The target is the FDX-ACB domain of the phenylalanine--tRNA ligase beta subunit from Protochlamydia amoebophila.

Target sequence: AIYPGSERDWTFTIKTSVPFAEIIKAIHEQKSDLLENVLLLDIYRSEKLTVGHQNMTLRFIYRDFSKTIAQEVVENEHQRLKTAVSQKFANDLK

Starting antibody Fv, numbered sequentially along each chain: VH: EVTLKESGPALVKPTQTLTLTCTFSGFSFSSSAVLIGWIRQPPGKALEWLANIIHNDNKFYNPSLKNRLTISKDTSKNQVVLTMTNMDPVDTATYYCARIRRLFHFVWGQGTMVTVSS VL: DIQMTQSPSSLSASVGDRVTITCLASEDIGYNFAWYQQKPGKAPKLLIYAGLVNDSGVPSRFSGSGSGTDYTLTISSLQPEDFATYYCQQSDPRNMTFGGGTKVEIK

Structure prediction before any mutation:
Amino acid sequence: AIYPGSERDWTFTIKTSVPFAEIIKAIHEQKSDLLENVLLLDIYRSEKLTVGHQNMTLRFIYRDFSKTIAQEVVENEHQRLKTAVSQKFANDLK
Amino acid sequence: EVTLKESGPALVKPTQTLTLTCTFSGFSFSSSAVLIGWIRQPPGKALEWLANIIHNDNKFYNPSLKNRLTISKDTSKNQVVLTMTNMDPVDTATYYCARIRRLFHFVWGQGTMVTVSS
Amino acid sequence: DIQMTQSPSSLSASVGDRVTITCLASEDIGYNFAWYQQKPGKAPKLLIYAGLVNDSGVPSRFSGSGSGTDYTLTISSLQPEDFATYYCQQSDPRNMTFGGGTKVEIK
């Protein structure tokens, strides 16, 4: 059987000096059993943003290959991953 | 201390059915994040994925081989079994059992060489 | 079906050289992508996961880059122990696909 995934987007402002690989690494270090993929949807740079910063939009795809995940379970896991990234990069995030 | 060990015949004649058993230990096969799969590699050639199975008995097969493959599990014995029908000399390969977690984190068995010849 | 086109199929290089191996996916696979190293007689070893991240214990001379459809493994300064075959992989457990491999020979 094929079970649907759930998508959650996150847009944040971060120093351009932070390598994207370190953000992906921080996400995967949480060892989520639900995270299927992370997509980079957009990077936005503008003079309107704080100097040396960019907006980054990530799409998290969550899936359990054995069942459909309840939406509150997805939301809780998404918040856990967001919190972990926010804590690791607290000095780099706006 | 996750281990997987492949067992089965080293020699199979053309047209026969191959049955391989993967005996595993050191992890729970009850998590939705864990798959057990089979991958083969002909001598000097690329890796080819064959099949995966998860704890709720969902099964995924390589589309080019699906008519020849059956994967099954016996959780009471910590075993996963692969059956491949109508063997041919081109199927000569090392067959690996692997535990796959979080998509990328394979723990491989040592592999078992299967030769298909008269 | 997602096809993974890996190039080159083989290369020969000297110790200290920068080596680049590429892999093209037939459709956007995001970061559902990995690089593996395989030495003769051994099972493959994970090098780079999620397209970008070195696995634990993998030397910093190995790096992954790219996204979407184009992925690159770079070895910044080739060492004698890097003689091996390298495989890319898209990691969808419903239909896993490996590239054809790149054999790296040390002169």
């Amino acid at each position: 059987a094929i079970y649907p995934g759930s998508e959650r987007d996150w847009t944040f402002t971060i120093k351009t000096s932070v390598p994207f690989a370190e953000i992906i690494k921080a996400i995967h270090e949480q060892k989520s059993d639900l995270l299927e993929n992370v997509l980079l949807l957009d990077i936005y740079r503008s003079e309107k943003l704080t100097v040396g910063h960019q907006n980054m939009t990530l799409r998290f795809i969550y899936r359990d290959f054995s069942k459909t995940i309840a939406q509150e379970v997805v939301e809780n896991e998404h918040q856990r991953l967001k919190t972990a990234v926010s804590q690791k990069f607290a000095n780099d995030l706006k | 201390e996750v281990t997987l060990k492949e067992s089965g015949p080293a020699l199979v004649k053309p047209t026969q059915t191959l049955t391989l058993t993967c005996t595993f230990s050191g992890f729970s096969f009850s998590s939705s994040a864990v798959l057990i799969g089979w991958i083969r590699q002909p001598p000097g050639k690329a890796l080819e994925w064959l099949a995966n199975i998860i704890h709720n008995d969902n099964k995924f097969y390589n589309p080019s081989l699906k008519n020849r493959l059956t994967i099954s599990k016996d959780t009471s014995k910590n075993q996963v079994v692969l059956t491949m029908t109508n063997m041919d000399p081109v199927d000569t390969a090392t067959y690996y059992c692997a535990r796959i977690r979080r998509l990328f984190h394979f723990v491989w068995g040592q592999g078992t060489m299967v030769t298909v010849s008269s | 079906d997602i096809q993974m086109t890996q190039s080159p199929s083989s290369l020969s290089a000297s110790v200290g050289d920068r080596v680049t191996i590429t892999c093209l996916a037939s459709e956007d696979i995001g970061y559902n992508f990995a690089w593996y190293q395989q030495k003769p007689g051994k099972a493959p070893k994970l090098l780079i996961y999620a397209g970008l991240v070195n696995d634990s214990g993998v030397p910093s001379r190995f790096s992954g880059s790219g996204s979407g459809t184009d992925y690159t493994l770079t070895i910044s300064s080739l060492q004698p122990e890097d003689f091996a075959t390298y495989y890319c992989q898209q990691s969808d457990p419903r239909n896993m696909t490996f590239g054809g491999g790149t054999k790296v020979e040390i002169k």

All structures and binding outcomes here are computer predictions, not measurements.

Q: What does light L52V do to affinity for the target?

A: Nothing meaningful; predicted affinity holds steady. In CDR-L2, the leucine rests against the target's helical F20, A21 and I24. The shorter valine loses F20, while light Y31 picks up target I24 and V38, perhaps compensating. Heavy R101 also loses its salt bridge to target D33. The starting design remains the current lead.

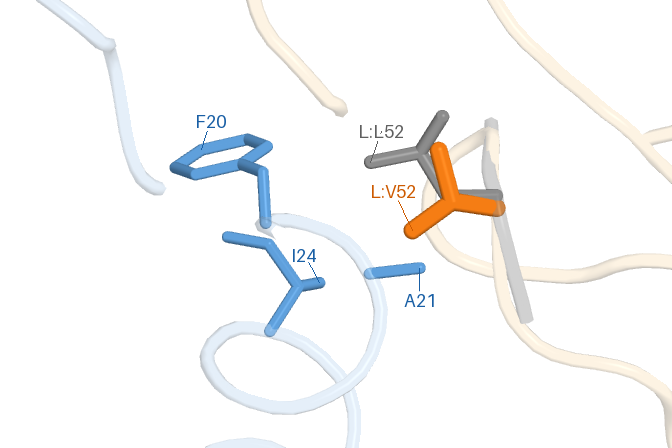
Light L52V beside target F20, A21 and I24, with the old side chain gray, the new one orange and target residues blue. Throughout, dashed lines are the polar contacts of just the one model drawn; the text goes by what most predictions agree on, which may be fewer bonds.

Q: Suppose heavy N56S/R102G and light L52V/R94S were present. Would this be a poorer binder?

A: Yes, a far poorer one in the prediction. Heavy R102 in CDR-H3 and light R94 in CDR-L3 give up salt bridges to target D33 and E36, respectively, and their small replacements only graze the surface. The binder shifts, though heavy S56 still hydrogen-bonds to target S66 and light V52 stays on the helix. Removing positive charges from acidic partners plausibly hurts, but neither arginine mutation is isolated.

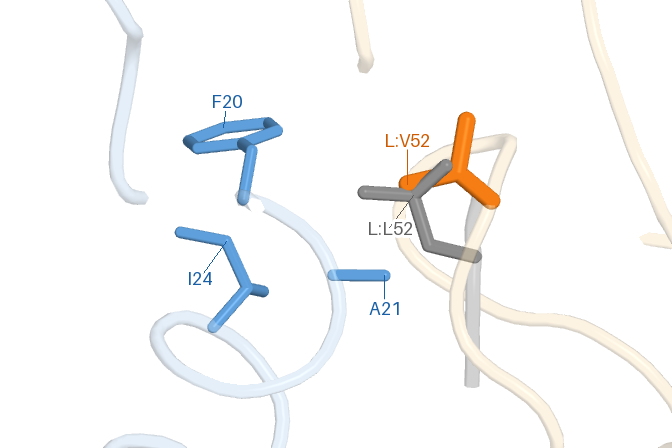
Light L52V in this variant, with target F20, A21 and I24.

Q: What's heavy N56S/L103Y likely to do to binding?

A: Likely enhance it, according to the prediction. In CDR-H3, tyrosine keeps the leucine's contacts with target E36 and F65 and adds a hydrogen bond to E36, something a leucine side chain cannot offer. In CDR-H2, serine gives up the asparagine's hydrogen bond to the target's S66 backbone. The tyrosine looks helpful, but the credit cannot be divided. Both mutations enter the current lead.

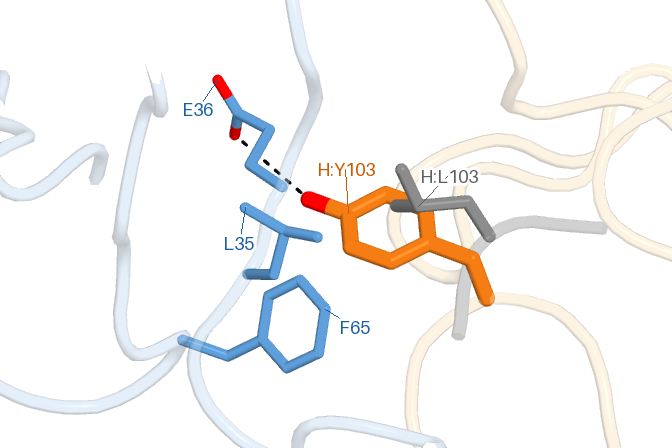
Heavy L103Y with target L35, E36 and F65.

Q: Is light Y49K a gain or a loss for binding?

A: A predicted loss. This framework tyrosine lies against target H28, whereas lysine finds no lasting partner. A broad ring may suit the spot better than a flexible, charged chain. Heavy R102 also loosens its hold on target D33, so the cost could be indirect.

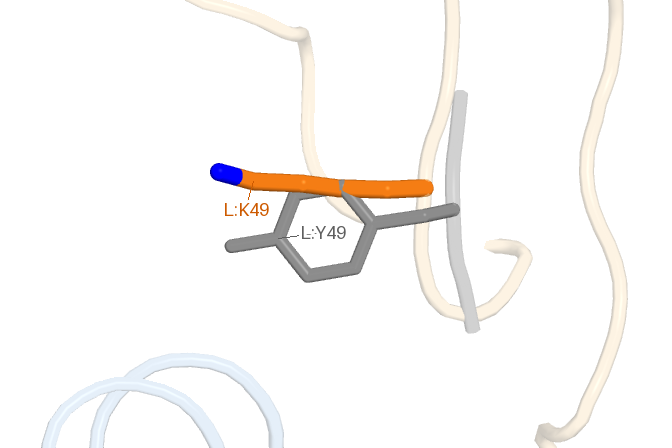
Light Y49K, with the old binder laid onto the new pose and no target residue close enough to draw.

Q: Does the heavy R101H variant still hold onto the target as well as before?

A: No, it is predicted to hold on far less well. The CDR-H3 arginine forms a salt bridge with target D33; histidine, shorter and mostly neutral, settles against target K31 instead. Heavy L35 and I54 also lose touch with target F65. Since the same bridge vanished harmlessly with light L52V alone, the damage may reflect this wider rearrangement as well as the lost charge.

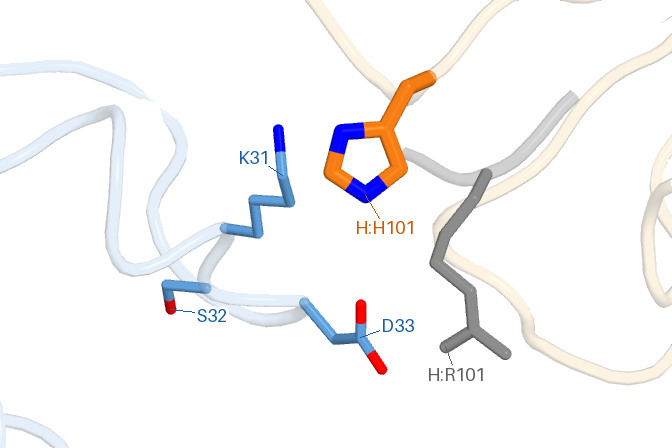
Heavy R101H with target K31, S32 and D33.

Q: Is heavy I54L an improvement over the current lead?

A: No, its predicted binding is on par. Both CDR-H2 side chains lean on target F65, and a phenyl ring presumably accepts either of these similarly sized hydrophobic partners. The current lead is unchanged.

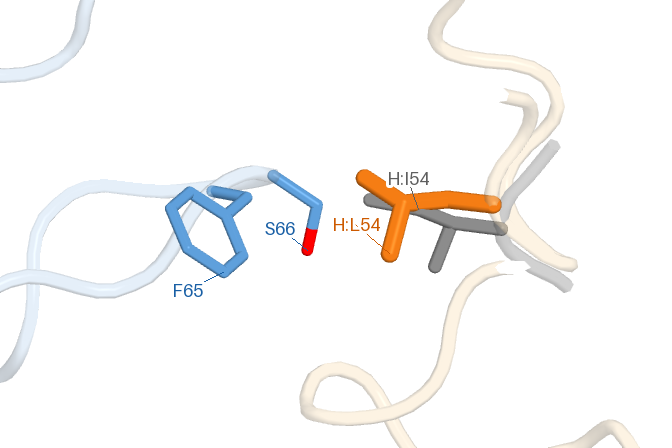
Heavy I54L with target F65 and S66.

Q: What do heavy I54L/H105D and light Y31F/N32Q together do to affinity?

A: They raise predicted affinity, and all four join the current lead. In CDR-L1, light F31 keeps the tyrosine's contacts with target I24 and H28 and its backbone hydrogen bond to N37, and also reaches F20. A ring without a hydroxyl may suit this largely hydrophobic helix face. Light Q32 only brushes target E36.

Heavy L54 stays on target F65. In CDR-H3, heavy D105 drops the histidine's contact with target K31, which heavy F104 and light Y49 now meet, while heavy Y103 leaves target E36 and F65 for H28. Heavy I54L was neutral alone, so the gain probably involves the other mutations.

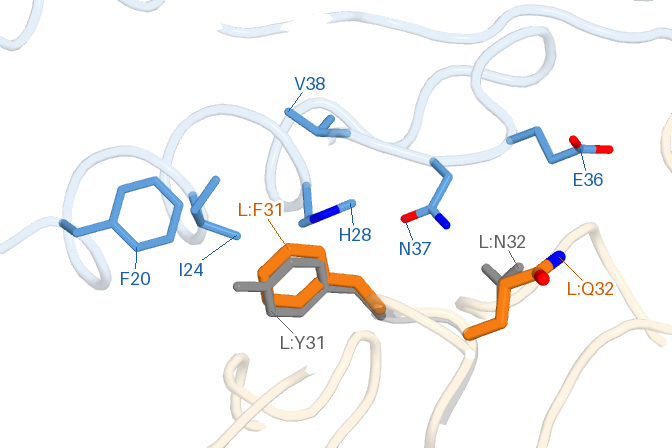
Light Y31F/N32Q with target F20, I24, H28, E36, N37 and V38.

Q: Suppose heavy R102H were present. Would binding suffer?

A: No, it is expected to be about as good as before. In the current lead, this arginine hydrogen-bonds to the target backbone at D33, L34, L35 and R63. Histidine retains the bonds to D33 and L35 and still nestles against D33 and L34. That suggests hydrogen-bond donation matters more here than charge. The arginine stays.

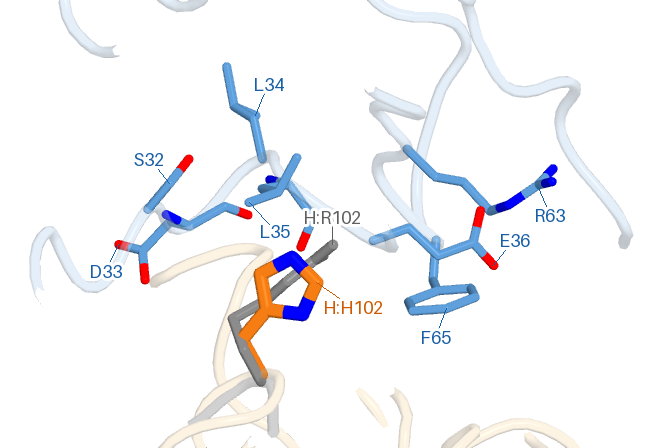
Heavy R102H with target S32 through E36, R63 and F65.

Q: What are heavy L54T and light V53Q/P93L/R94K likely to do to binding?

A: Likely diminish it, the prediction says. Light Q53 in CDR-L2 abandons the valine's contacts with target K25 and E29. Heavy T54 and light L93 and K94 all still touch target F65, and the lysine preserves the salt bridge to target E36. Elsewhere, heavy S32 loses its hydrogen bond to target D64. The lost helix contact is one suspect, as is placing polar threonine beside a phenyl ring.

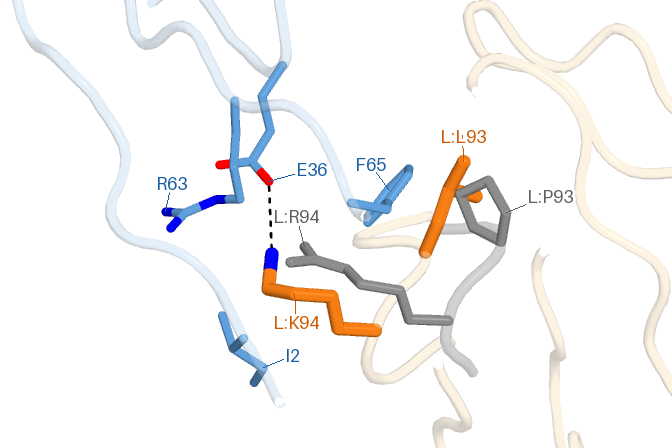
Light P93L/R94K with target I2, E36, R63 and F65.

Q: On the current lead, would you call light L52V a gain or a loss?

A: A slight predicted gain, so it is carried forward. Valine keeps target I24 and K25 but releases A21. Light Q32 gains a hydrogen bond to target N37, while light Y49 leaves target H28 and K31. The smaller side chain may let the altered CDR-L1 settle differently. This mutation was neutral in the starting design, so its surroundings seem to matter.

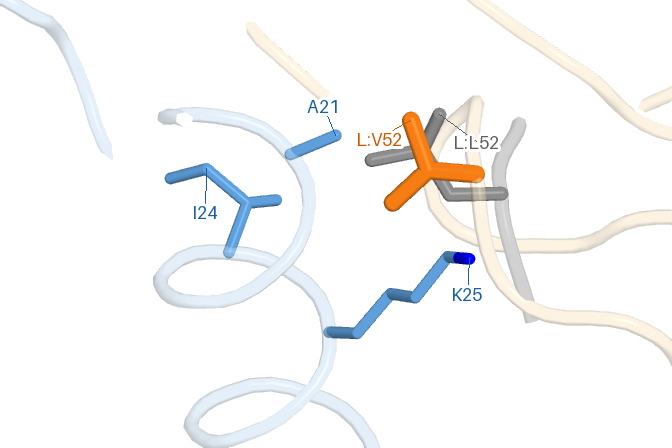
Light L52V with target A21, I24 and K25.

Q: Does the heavy L54F variant grip the target as well as the current lead does?

A: Yes, just as well in the prediction. Phenylalanine meets target F65 as leucine does, and heavy S56 gains a hydrogen bond to target S66. Pairing aromatic rings brings no evident advantage, so leucine stays.

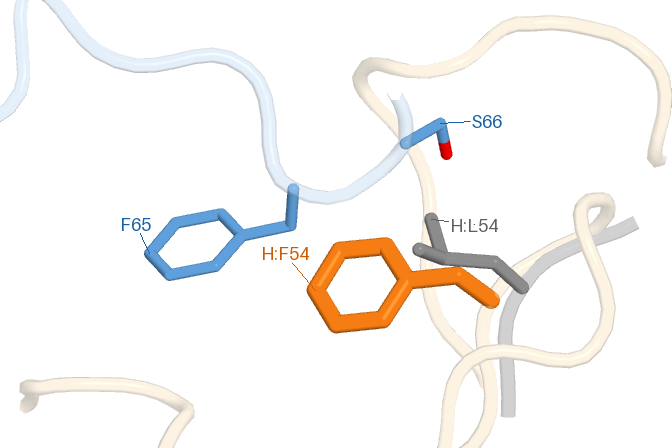
Heavy L54F with target F65 and S66.

Q: Is heavy R102W with light Q32H an improvement over the current lead?

A: No, modelled binding is on par, and neither is kept. Tryptophan retains the hydrogen bond to the target's D33 backbone, loses those to L35 and R63, and lays its ring against E36 and F65. Light H32 bonds to the target's E36 backbone in place of N37. Heavy Y103 loses its bonds to the target backbone but gains one to the H28 side chain. These exchanges may simply cancel.

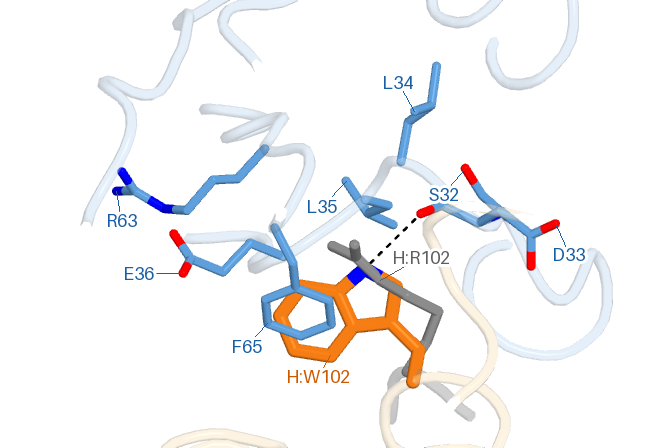
Heavy R102W with target S32 through E36, R63 and F65.

Q: What do heavy L35F and light F31I do to affinity?

A: Little; computed affinity stays level. In CDR-H1, the larger heavy F35 reaches target F65, where leucine has no stable contact. Light I31 gives up target F20 and H28 but keeps I24 and adds a backbone-to-backbone hydrogen bond with V38. Gains may offset losses, and the current lead stands.

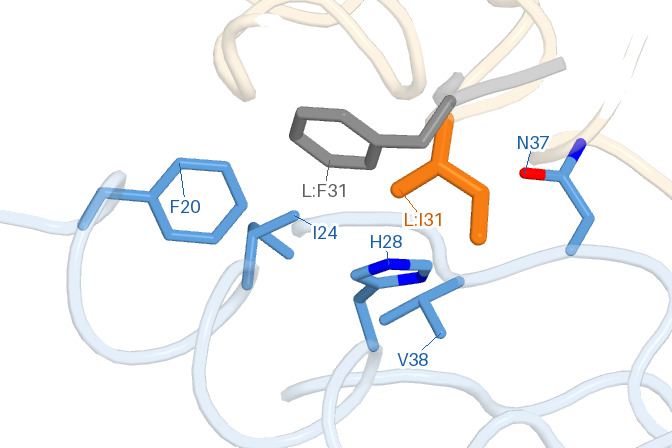
Light F31I with target F20, I24, H28, N37 and V38.

Q: Suppose heavy S56N/N58L/F104D and light V53K were present. Would the binder be weaker?

A: Yes, it is predicted to be weaker. In CDR-H2, heavy N56 only skims the target, while L58 gains contact with target I2 and F65. However, heavy D104 loses the ring's contact with target K31, and heavy R101 loses its salt bridge. Light K53 leaves target K25, possibly through repulsion between lysines. No single mutation can be blamed, and none is kept.

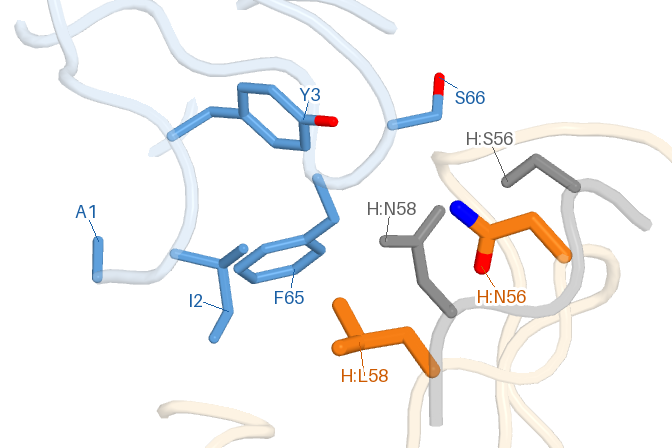
Heavy S56N/N58L with target A1, I2, Y3, F65 and S66.

The best design overall carries heavy I54L/N56S/L103Y/H105D and light Y31F/N32Q/L52V. It is predicted to bind far better than the start, with a confidently modelled interface.

Final sequence: VH: EVTLKESGPALVKPTQTLTLTCTFSGFSFSSSAVLIGWIRQPPGKALEWLANILHSDNKFYNPSLKNRLTISKDTSKNQVVLTMTNMDPVDTATYYCARIRRYFDFVWGQGTMVTVSS VL: DIQMTQSPSSLSASVGDRVTITCLASEDIGFQFAWYQQKPGKAPKLLIYAGVVNDSGVPSRFSGSGSGTDYTLTISSLQPEDFATYYCQQSDPRNMTFGGGTKVEIK

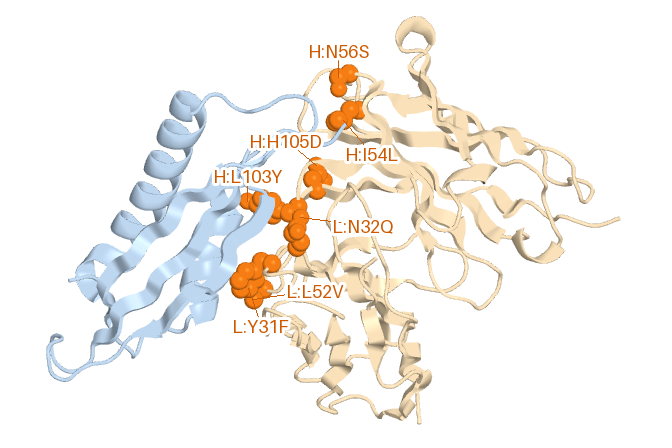
The final complex, with the target pale blue, the binder pale orange and side chains that differ from the start as orange spheres.

For this target, the predictions favor a binder that meets its acidic residues with positive charge and its exposed backbone with hydrogen-bond donors. Arginine at heavy 101, facing target D33, has the strongest support from a single mutation, and light R94 pairs with target E36. Heavy 102 accepts arginine or histidine, and tryptophan alongside light Q32H, all bonding to the target's D33 backbone. Heavy Y103 bonds to the target backbone at H28, K31 and S32, heavy F104 covers target K31, and light Q32 bonds to target N37.

They also favor hydrophobic cover for the target's helix and F65. Light F31 and the compact V52 and V53 line the helix. Heavy 54 can offer isoleucine, leucine or phenylalanine to F65, supported by heavy F60 and light P93.

The predictions argue against histidine at heavy 101 and lysine at light 49. More tentatively, because these mutations came in groups, they disfavor shrinking heavy R102 and light R94 to tiny residues, placing long polar side chains at light 53, and replacing the ring at heavy 104 with an acid.